The target is a SpoVT-AbrB domain-containing protein from Halobacteria, possibly just one domain of it. Its binding site combines hydrophobic strand residues with polar loops and neighbouring helices, and the binder is a nanobody.

Target: MASHGMDRRTISRRGQLTVPESLESDSIVTVDEPAVWGTHEDGTVAVLSRTRDVIDTHPELTVAGTSVPDATGTVAVPVPVFETVAGIEPRATVVFVSTQALRARGAVAVVSEQQFAGESKPVTSLARLEQVDGS

Starting nanobody: DVQLVESGGGVVQPGGSLRLSCVASGYISDFLLIGWYRQAPGKEREKVAHIGLYGGTYYADSAKGRFTISRDESKNTVYLQMNSLRPEDTAAYYCRAITSSSFTTYWGQGTLVTVSS

The two are predicted to dock like this:
Amino acid sequence: MASHGMDRRTISRRGQLTVPESLESDSIVTVDEPAVWGTHEDGTVAVLSRTRDVIDTHPELTVAGTSVPDATGTVAVPVPVFETVAGIEPRATVVFVSTQALRARGAVAVVSEQQFAGESKPVTSLARLEQVDGS
Amino acid sequence: DVQLVESGGGVVQPGGSLRLSCVASGYISDFLLIGWYRQAPGKEREKVAHIGLYGGTYYADSAKGRFTISRDESKNTVYLQMNSLRPEDTAAYYCRAITSSSFTTYWGQGTLVTVSS
């Protein structure tokens, strides 16, 4: 079963995202090396992977760009991810979905907390109060 | 590989309820998401709801407050409880899943829901 201690991160106002340490320890991302973003044609799933191969070998995925993690594990989310993946935008919270199968390929799925997680969202990180009103 | 079999569709009067089921064959523990789409005659297919690997849910605006998606991993089944049905909900309803292992999409055959007075 997936862990309920799942990794959640909030995208900054400037479109930056600090990835969980587990992605580095699992070699999905490496400081100062490019990691590849893909988007699923479903319009609700993004993929972050060590190599382009995961995206290129799956016809339902499209390359959306690359990011180079800095020493703190922070990446810039490519603009096509914001344009394509519902619920992924600056200031949104994303969930990193990590399964044994994904780790074996050097990949993780990145999805909107709003659309994929069932727990109530904390409103303390909200720069705008509409999330409080939409609860 | 994976087969999705829907059931529970039928004819119901406005205000009625239906519970759709989607039974998966094989292993569903690694589904990234599984959910429901619908297509009314002459319209494009639209997402209705999905449930993710960690149990989080998504509902289209047309479904919020009336429909509830859930899953029972012991039965490899996902349910869509549809309450307060309206004629606009008339459509073929399709189960769809995306696996985390290959990002492959699987579709069910569809089950018809007709809401008529």
């Amino acid at each position: 079963m997936a862990s309920h201690g799942m990794d959640r991160r909030t995208i900054s106002r400037r479109g930056q995202l600090t990835v969980p340490e587990s992605l580095e320890s699992d070699s999905i991302v490496t400081v100062d090396e490019p990691a590849v973003w893909g988007t699923h044609e479903d319009g609700t799933v993004a993929v972050l992977s060590r190599t382009r191969d995961v995206i290129d070998t799956h016809p339902e995925l499209t390359v959306a760009g690359t990011s180079v993690p800095d020493a703190t594990g922070t990446v810039a989310v490519p603009v096509p991810v914001f344009e394509t993946v519902a619920g992924i935008e600056p200031r949104a919270t994303v969930v990193f979905v990590s399964t044994q199968a994904l780790r074996a390929r050097g990949a993780v799925a990145v999805v909107s907390e709003q659309q994929f997680a069932g727990e109530s969202k904390p409103v303390t990180s909200l720069a705008r109060l509409e999330q409080v009103d939409g609860s | 590989d994976v087969q999705l079999v829907e059931s529970g569709g039928g004819v119901v009067q406005p205000g009625g309820s239906l519970r759709l089921s989607c039974v998966a064959s094989g292993y569903i523990s690694d589904f990234l998401l599984i959910g429901w789409y619908r297509q009314a005659p002459g319209k494009e297919r639209e997402k209705v709801a999905h449930i993710g690997l960690y149990g989080g849910t998504y509902y289209a605006d047309s479904a919020k407050g009336r429909f509830t998606i859930s899953r029972d991993e012991s039965k490899n089944t996902v349910y869509l409880q549809m309450n307060s049905l309206r004629p606009e909900d008339t459509a073929a309803y399709y189960c769809r899943a995306i696996t985390s292992s290959s990002f492959t999409t699987y579709w069910g055959q569809g089950t018809l829901v007709t809401v008529s007075s």

Numbering runs sequentially along each chain, not by an antibody scheme. All structures and binding verdicts here come from computation, not experiment. Each round mutates the incumbent, the best design so far, and is judged against it.

Round 1. Is p.Tyr54Ser + p.Gly56Ile a poorer binder than the starting design? In CDR2, Tyr54 rests against target Met6, Val95 and Val97 and hydrogen-bonds to the target's Ser98 backbone, while Gly56 pairs backbones with target Phe116.

Prediction: yes, poorer. No reliable pose emerges. Losing the ring or crowding the glycine site could be responsible.

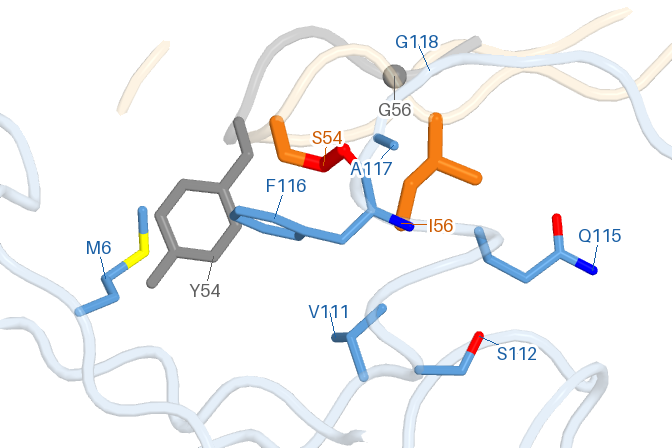
p.Tyr54Ser + p.Gly56Ile near target Met6 and Phe116, with old side chains gray, new ones orange and target residues blue. Dashes in these pictures mark polar contacts in a single prediction; the description keeps to bonds found in a majority of the models.

Round 2. Is binding gained or reduced with p.Gly55Leu? This CDR2 glycine only grazes target Phe116 and Gly118.

Prediction: reduced. The complex cannot be modelled with confidence. The loop may need glycine's flexibility or lack room for leucine.

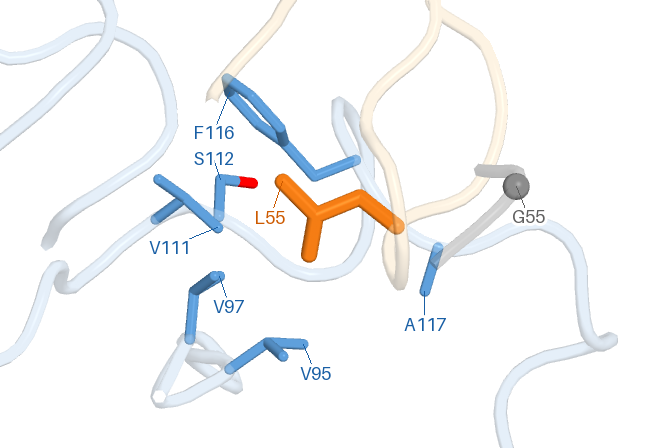
p.Gly55Leu laid onto the earlier pose, with target Val95, Val97 and Phe116.

Round 3. Does p.Ser100Ala + p.Thr104Lys weaken the interaction? In CDR3, Ser100 lies against target Leu102, and Thr104 brushes target Glu60.

Prediction: no, it tightens, and both mutations are kept. Ala100 only skims target Thr99, Leu102 and Arg105, Lys104 stays marginal, and binder Thr105 loses a hydrogen bond to target Glu60. These contacts don't explain the gain, though lysine's charge may suit the nearby glutamate.

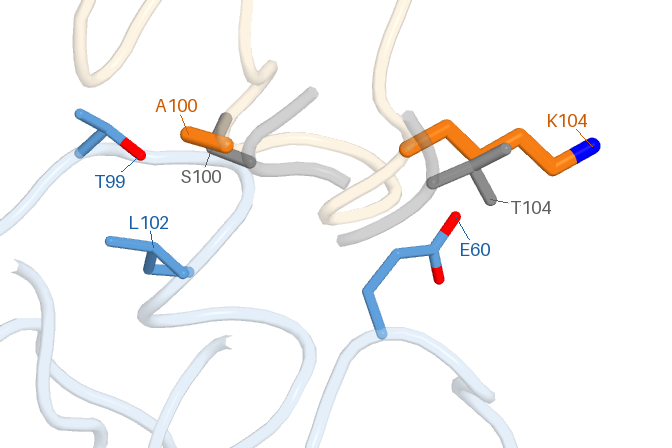
p.Ser100Ala + p.Thr104Lys with target Glu60, Thr99 and Leu102.

Round 4. How does binding respond to p.Arg96Gln? Arg96, in CDR3, forms a salt bridge with target Asp42.

Prediction: it improves, giving a new incumbent. Gln96 hardly reaches the aspartate in this model, but binder Gly55 gains a backbone hydrogen bond with target Phe116, and binder Thr105 bonds to target His40. Binder Lys47 already pairs with that aspartate, so a shorter, neutral neighbour may let the interface settle better.

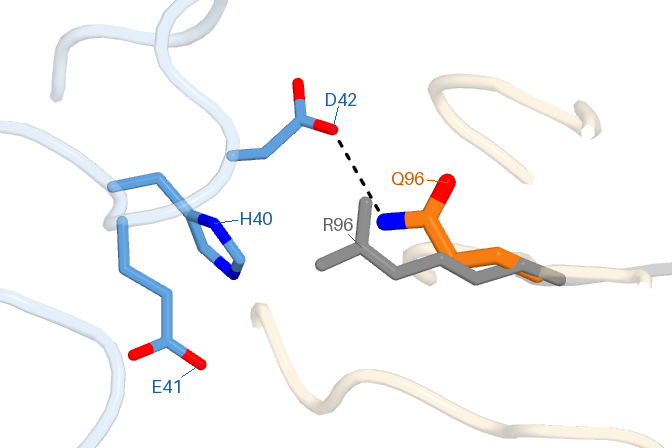
p.Arg96Gln with target His40, Glu41 and Asp42.

Round 5. True or false: p.Leu33Tyr + p.Gly56Ile changes binding very little? Leu33 in CDR1 leans on target Phe116, whose backbone bonds to binder Gly56.

Prediction: false; binding deteriorates sharply, with no trustworthy pose. Added bulk around that phenylalanine is a plausible cause, but neither mutation is tested alone.

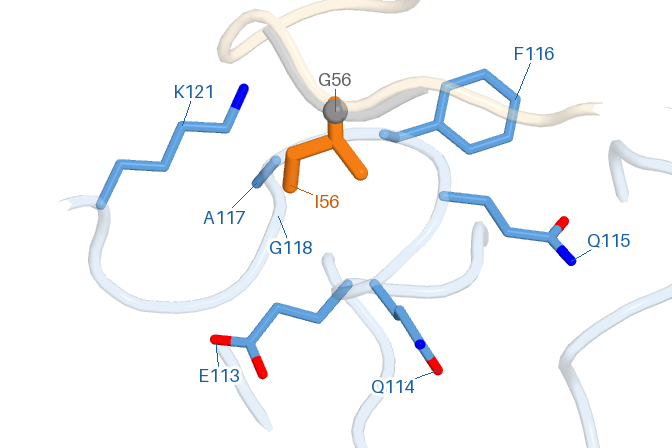
p.Gly56Ile laid onto the earlier pose, with target Gln115, Phe116 and Ala117.

Round 6. Should I prioritize p.Leu53Ile when choosing binders to make? Leu53, in CDR2, makes only glancing contact with target Val97 and Phe116.

Prediction: yes; binding rises, and Ile53 joins the incumbent. It now sits firmly against target Val97. Isoleucine branches closer to the backbone, which probably fits this hydrophobic strand surface better.

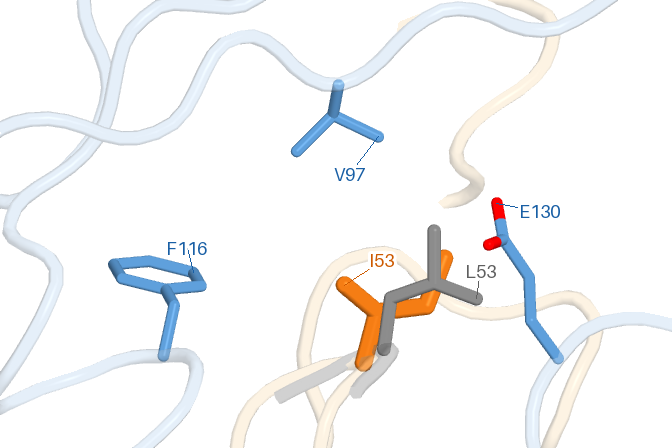
p.Leu53Ile with target Val97 and Phe116.

Round 7. Is p.Tyr54Val a poorer binder than the incumbent? Tyr54 now covers target His4, Met6, Val95 and Ala117 and pairs backbones with target Phe116.

Prediction: yes, far poorer. Of those partners, valine keeps only Met6. The nanobody shifts, pulling its Leu32 off target Val45 and Val97. Valine seems too small to span this patch.

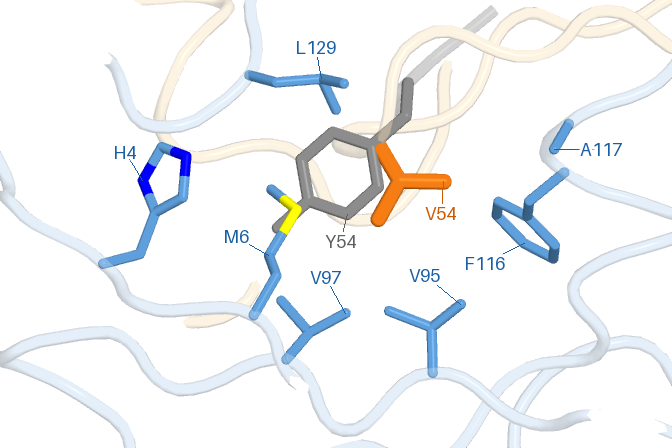
p.Tyr54Val with target Met6, Val95, Phe116 and Ala117.

Round 8. Is binding gained or reduced with p.Tyr58Trp? Tyr58, in CDR2, lies against target Gln115.

Prediction: greatly reduced. Tryptophan scarcely meets the glutamine, the pose moves, and binder Tyr37 and Gln96 lose the hydrogen bonds they make to target Asp42 in the incumbent. The larger ring may lever the nanobody out of position.

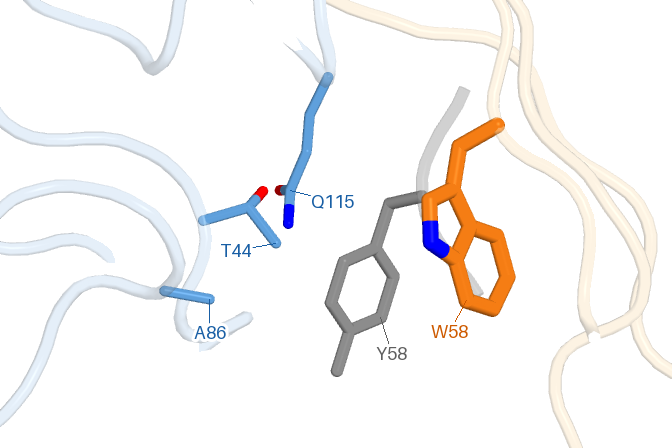
p.Tyr58Trp with target Thr44, Ala86 and Gln115.

Round 9. Does p.Ser101Asp + p.Phe103Leu weaken the interaction? In CDR3, Ser101 skims target Thr99, Ala101, Leu102 and Arg105. Phe103 nestles against target Val47, Leu61 and Leu102, with a backbone hydrogen bond to target His40.

Prediction: no, it tightens greatly, and the pair is carried forward. In a shifted pose, Asp101 hydrogen-bonds to target Thr99 and contacts target Ala101. Leu103 keeps target Leu102, and its backbone bonds to both His40 and His58 of the target. A smaller hydrophobe may let the loop seat better, though the two mutations share the credit.

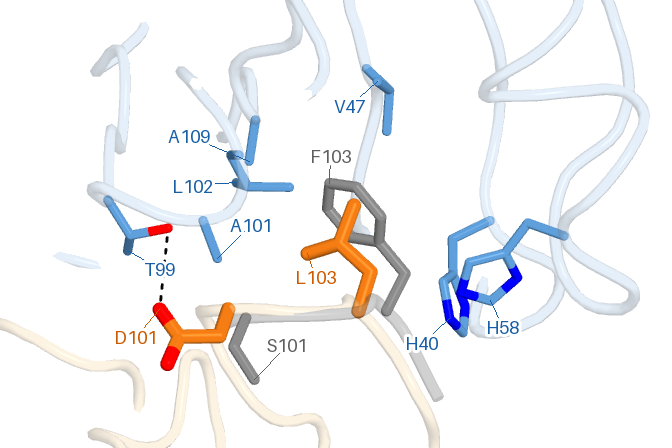
p.Ser101Asp + p.Phe103Leu with target His40, His58, Thr99 and Leu102.

Round 10. What is the binding outcome of p.Tyr54Phe? The binder's tyrosine touches target Met6, Val95 and Ala117 and pairs backbones with target Phe116.

Prediction: about unchanged, so tyrosine stays. The pose adjusts, but phenylalanine retains all those partners except Val95. The ring appears to matter more than its hydroxyl.

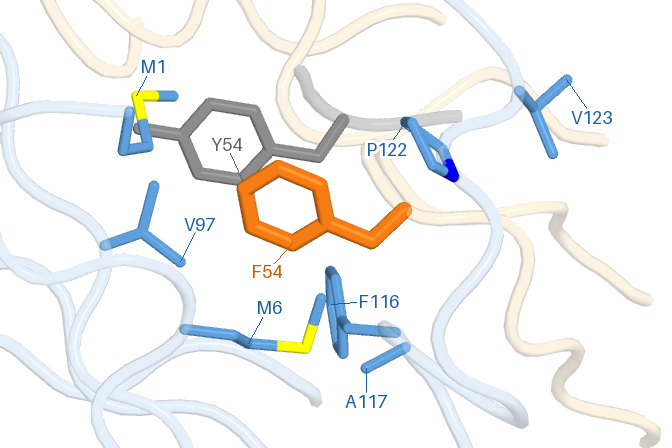
p.Tyr54Phe with target Met6, Phe116 and Ala117.

Round 11. True or false: p.Thr57His changes binding very little? Thr57, in CDR2, makes a backbone-to-backbone hydrogen bond with target Gln115.

Prediction: true, and the incumbent stands. Histidine keeps the bond through a shift in pose, as might be expected of a contact that uses no side chain.

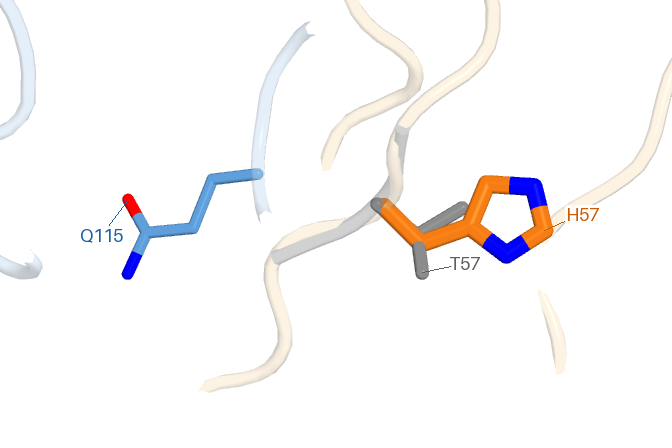
p.Thr57His beside target Gln115, with the old binder laid onto the new pose.

Round 12. Should I prioritize p.Asp101Asn? The binder's aspartate hydrogen-bonds to target Thr99 and rests on target Ala101.

Prediction: no particular reason; binding is much the same, and Asp101 remains. Asparagine preserves both contacts and adds a backbone bond to target Arg105, while binder Asp30 gains a salt bridge to target Arg128. Negative charge at binder position 101 looks dispensable.

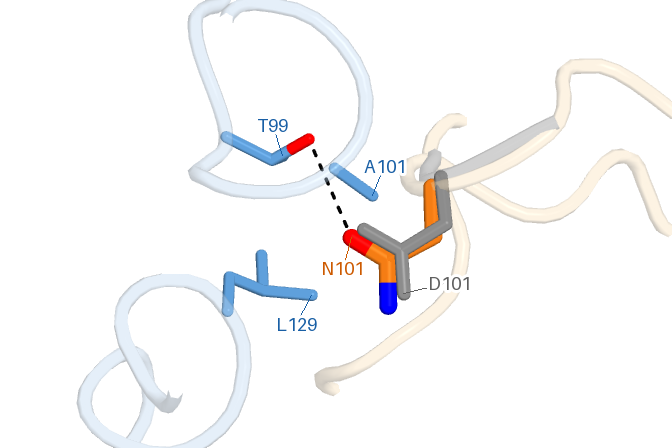
p.Asp101Asn with target Thr99 and Ala101, the old binder laid onto the new pose.

Round 13. Is p.Tyr54Ile a poorer binder than the incumbent? Tyr54 still spans target Met6, Val95 and Ala117, its backbone bonded to target Phe116.

Prediction: yes, poorer. Isoleucine holds Ala117 and the backbone bond but loses Met6 and Val95. As the pose shifts, binder Gly55 and Thr57 lose their backbone bonds to the target. Together with valine and phenylalanine, this suggests the site needs a ring as well as hydrophobicity.

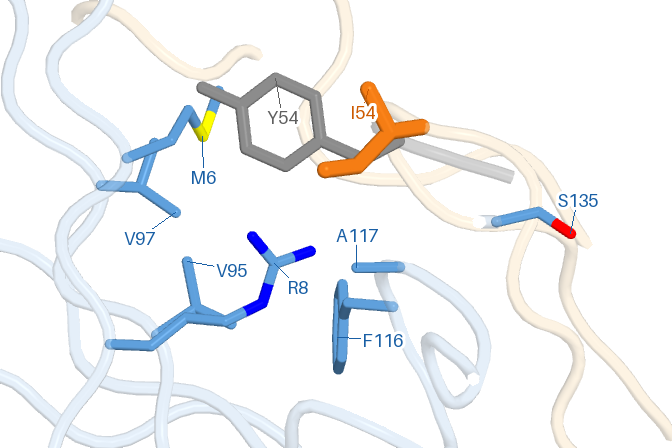
p.Tyr54Ile with target Met6, Val95, Phe116 and Ala117.

Round 14. Is binding gained or reduced with p.Leu32Met + p.Gly56Leu? Leu32, in CDR1, sits among target Val45, Val97 and Phe116, and binder Gly56 pairs with the Phe116 backbone.

Prediction: much reduced. Met32 contacts target Val97 and Ala109, while Leu56 trades the backbone bond for packing against Phe116. Binder Lys47 and His50 lose their packing against target Thr44 as the pose moves. Every variant replacing Gly56 fares worse, which casts suspicion on it, although each carries a second mutation.

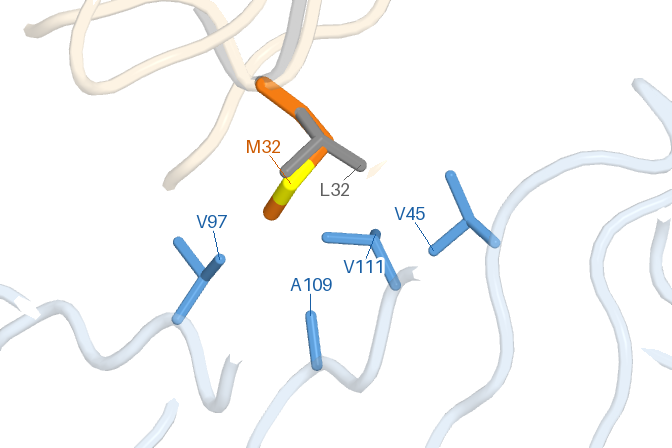
p.Leu32Met with target Val45, Val97 and Ala109, the old binder laid onto the new pose.

Round 15. Does p.Lys104Arg weaken the interaction? Lys104, in CDR3, is only loosely in touch with target His58 and Glu60.

Prediction: no, it is essentially unaffected, and lysine stays. The pose shifts, but arginine is just as peripheral, so either positive side chain seems to serve.

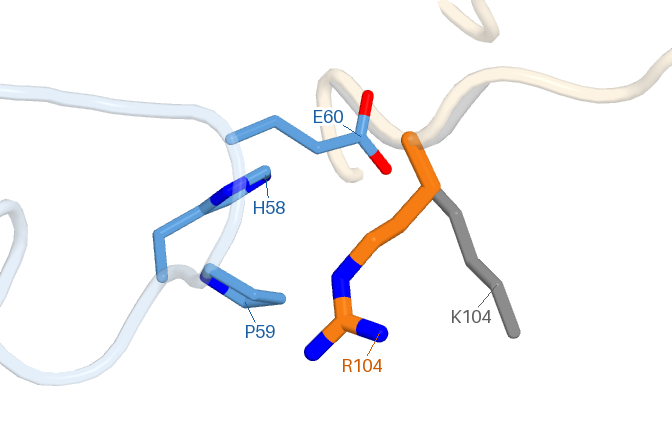
p.Lys104Arg with target His58, Pro59 and Glu60.

Round 16. How does binding respond to p.Asp101His? Binder Asp101 has its hydrogen bond to target Thr99 and its contact with target Ala101.

Prediction: it is about the same, and the incumbent holds. Histidine loses the bond and merely brushes both residues. This tolerance hints that Leu103 drove the gain in round 9, without proving it.

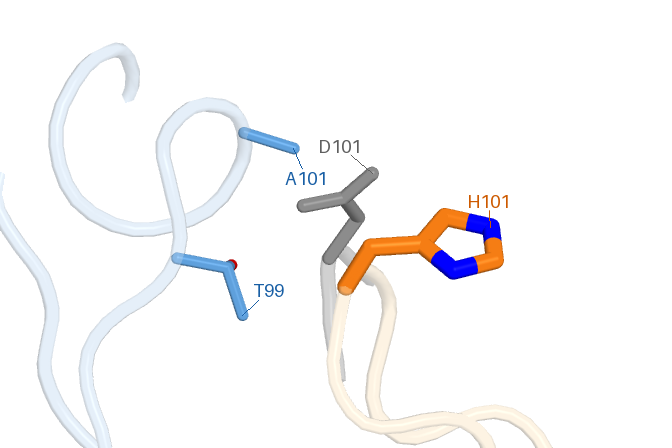
p.Asp101His with target Thr99 and Ala101.

Round 17. True or false: p.Thr105Asn changes binding very little? Thr105, in CDR3, hydrogen-bonds to target Glu60 through both backbone and side chain.

Prediction: true, so threonine is retained. Asparagine rests against Glu60 and bonds to target Glu41 instead, apparently an even trade between acidic partners.

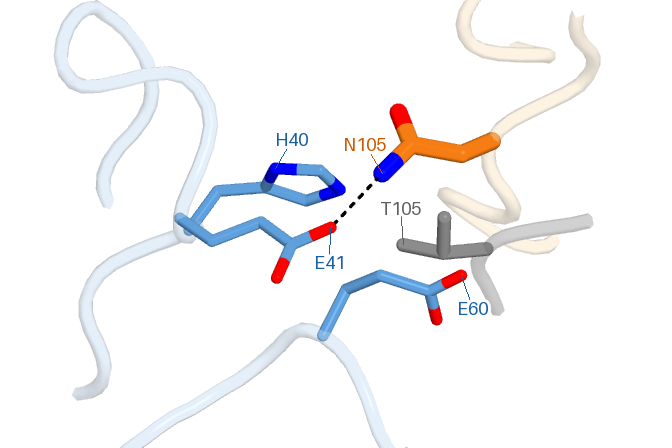
p.Thr105Asn with target His40, Glu41 and Glu60.

Round 18. Should I prioritize p.Ile53Leu + p.Gln96Arg? Binder Ile53 presses against target Val97, and binder Gln96 hydrogen-bonds to target Asp42.

Prediction: no; binding falls steeply. Arg96 restores its salt bridge, but Leu53 loosens from Val97, the pose shifts, and binder Gly55 loses its backbone bond to target Phe116. The result agrees with rounds 4 and 6, which these mutations undo.

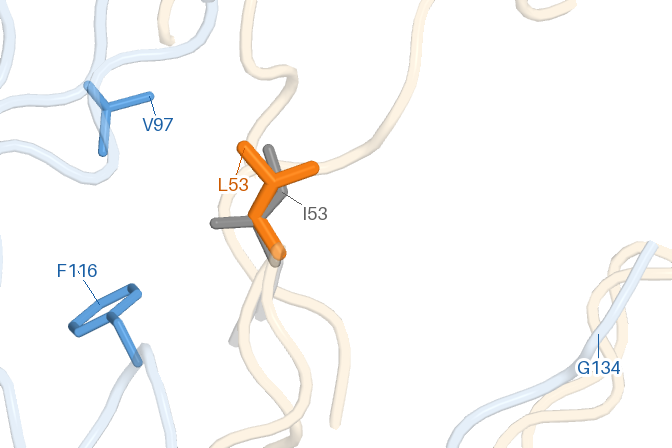
p.Ile53Leu with target Val97 and Phe116.

The best design overall comes from round 9 and carries p.Leu53Ile + p.Arg96Gln + p.Ser100Ala + p.Ser101Asp + p.Phe103Leu + p.Thr104Lys. It is predicted to bind far better than the start, with a confidently modelled interface.

Final nanobody: DVQLVESGGGVVQPGGSLRLSCVASGYISDFLLIGWYRQAPGKEREKVAHIGIYGGTYYADSAKGRFTISRDESKNTVYLQMNSLRPEDTAAYYCQAITADSLKTYWGQGTLVTVSS

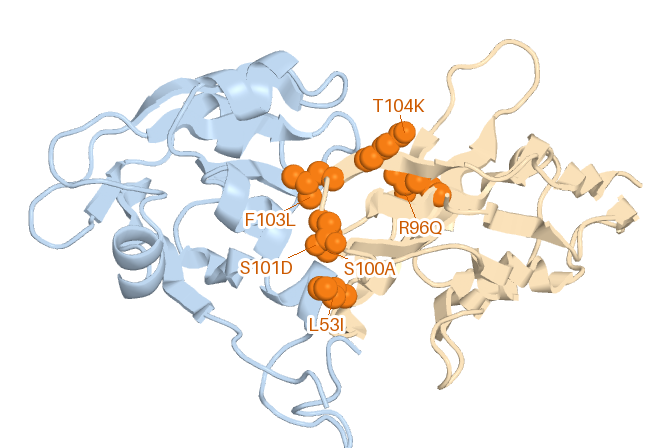
The final complex, target pale blue and binder pale orange, with side chains that differ from the start as orange spheres.

So what does this target want? At its hydrophobic patch of Met6, Val45, Val95, Val97 and Phe116, the predictions favor a binder with Ile53 and a tyrosine or phenylalanine at 54, supported by Leu32 and Leu33. They favor keeping binder Gly55 and Gly56, which help CDR2 pair with the target backbone at Gln115 and Phe116, and Tyr58 alongside. Around target Asp42, they favor neutral Gln96 beside the binder's framework Tyr37 and Lys47.

In CDR3, the favored design places Leu103 against target Leu102, its backbone bonded to target His40 and His58. Binder positions 57, 101, 104 and 105 tolerate the polar swaps tried. The predictions argue against non-aromatic residues at binder position 54, bulk in place of the CDR2 glycines, tryptophan at 58, and arginine at 96 despite its salt bridge.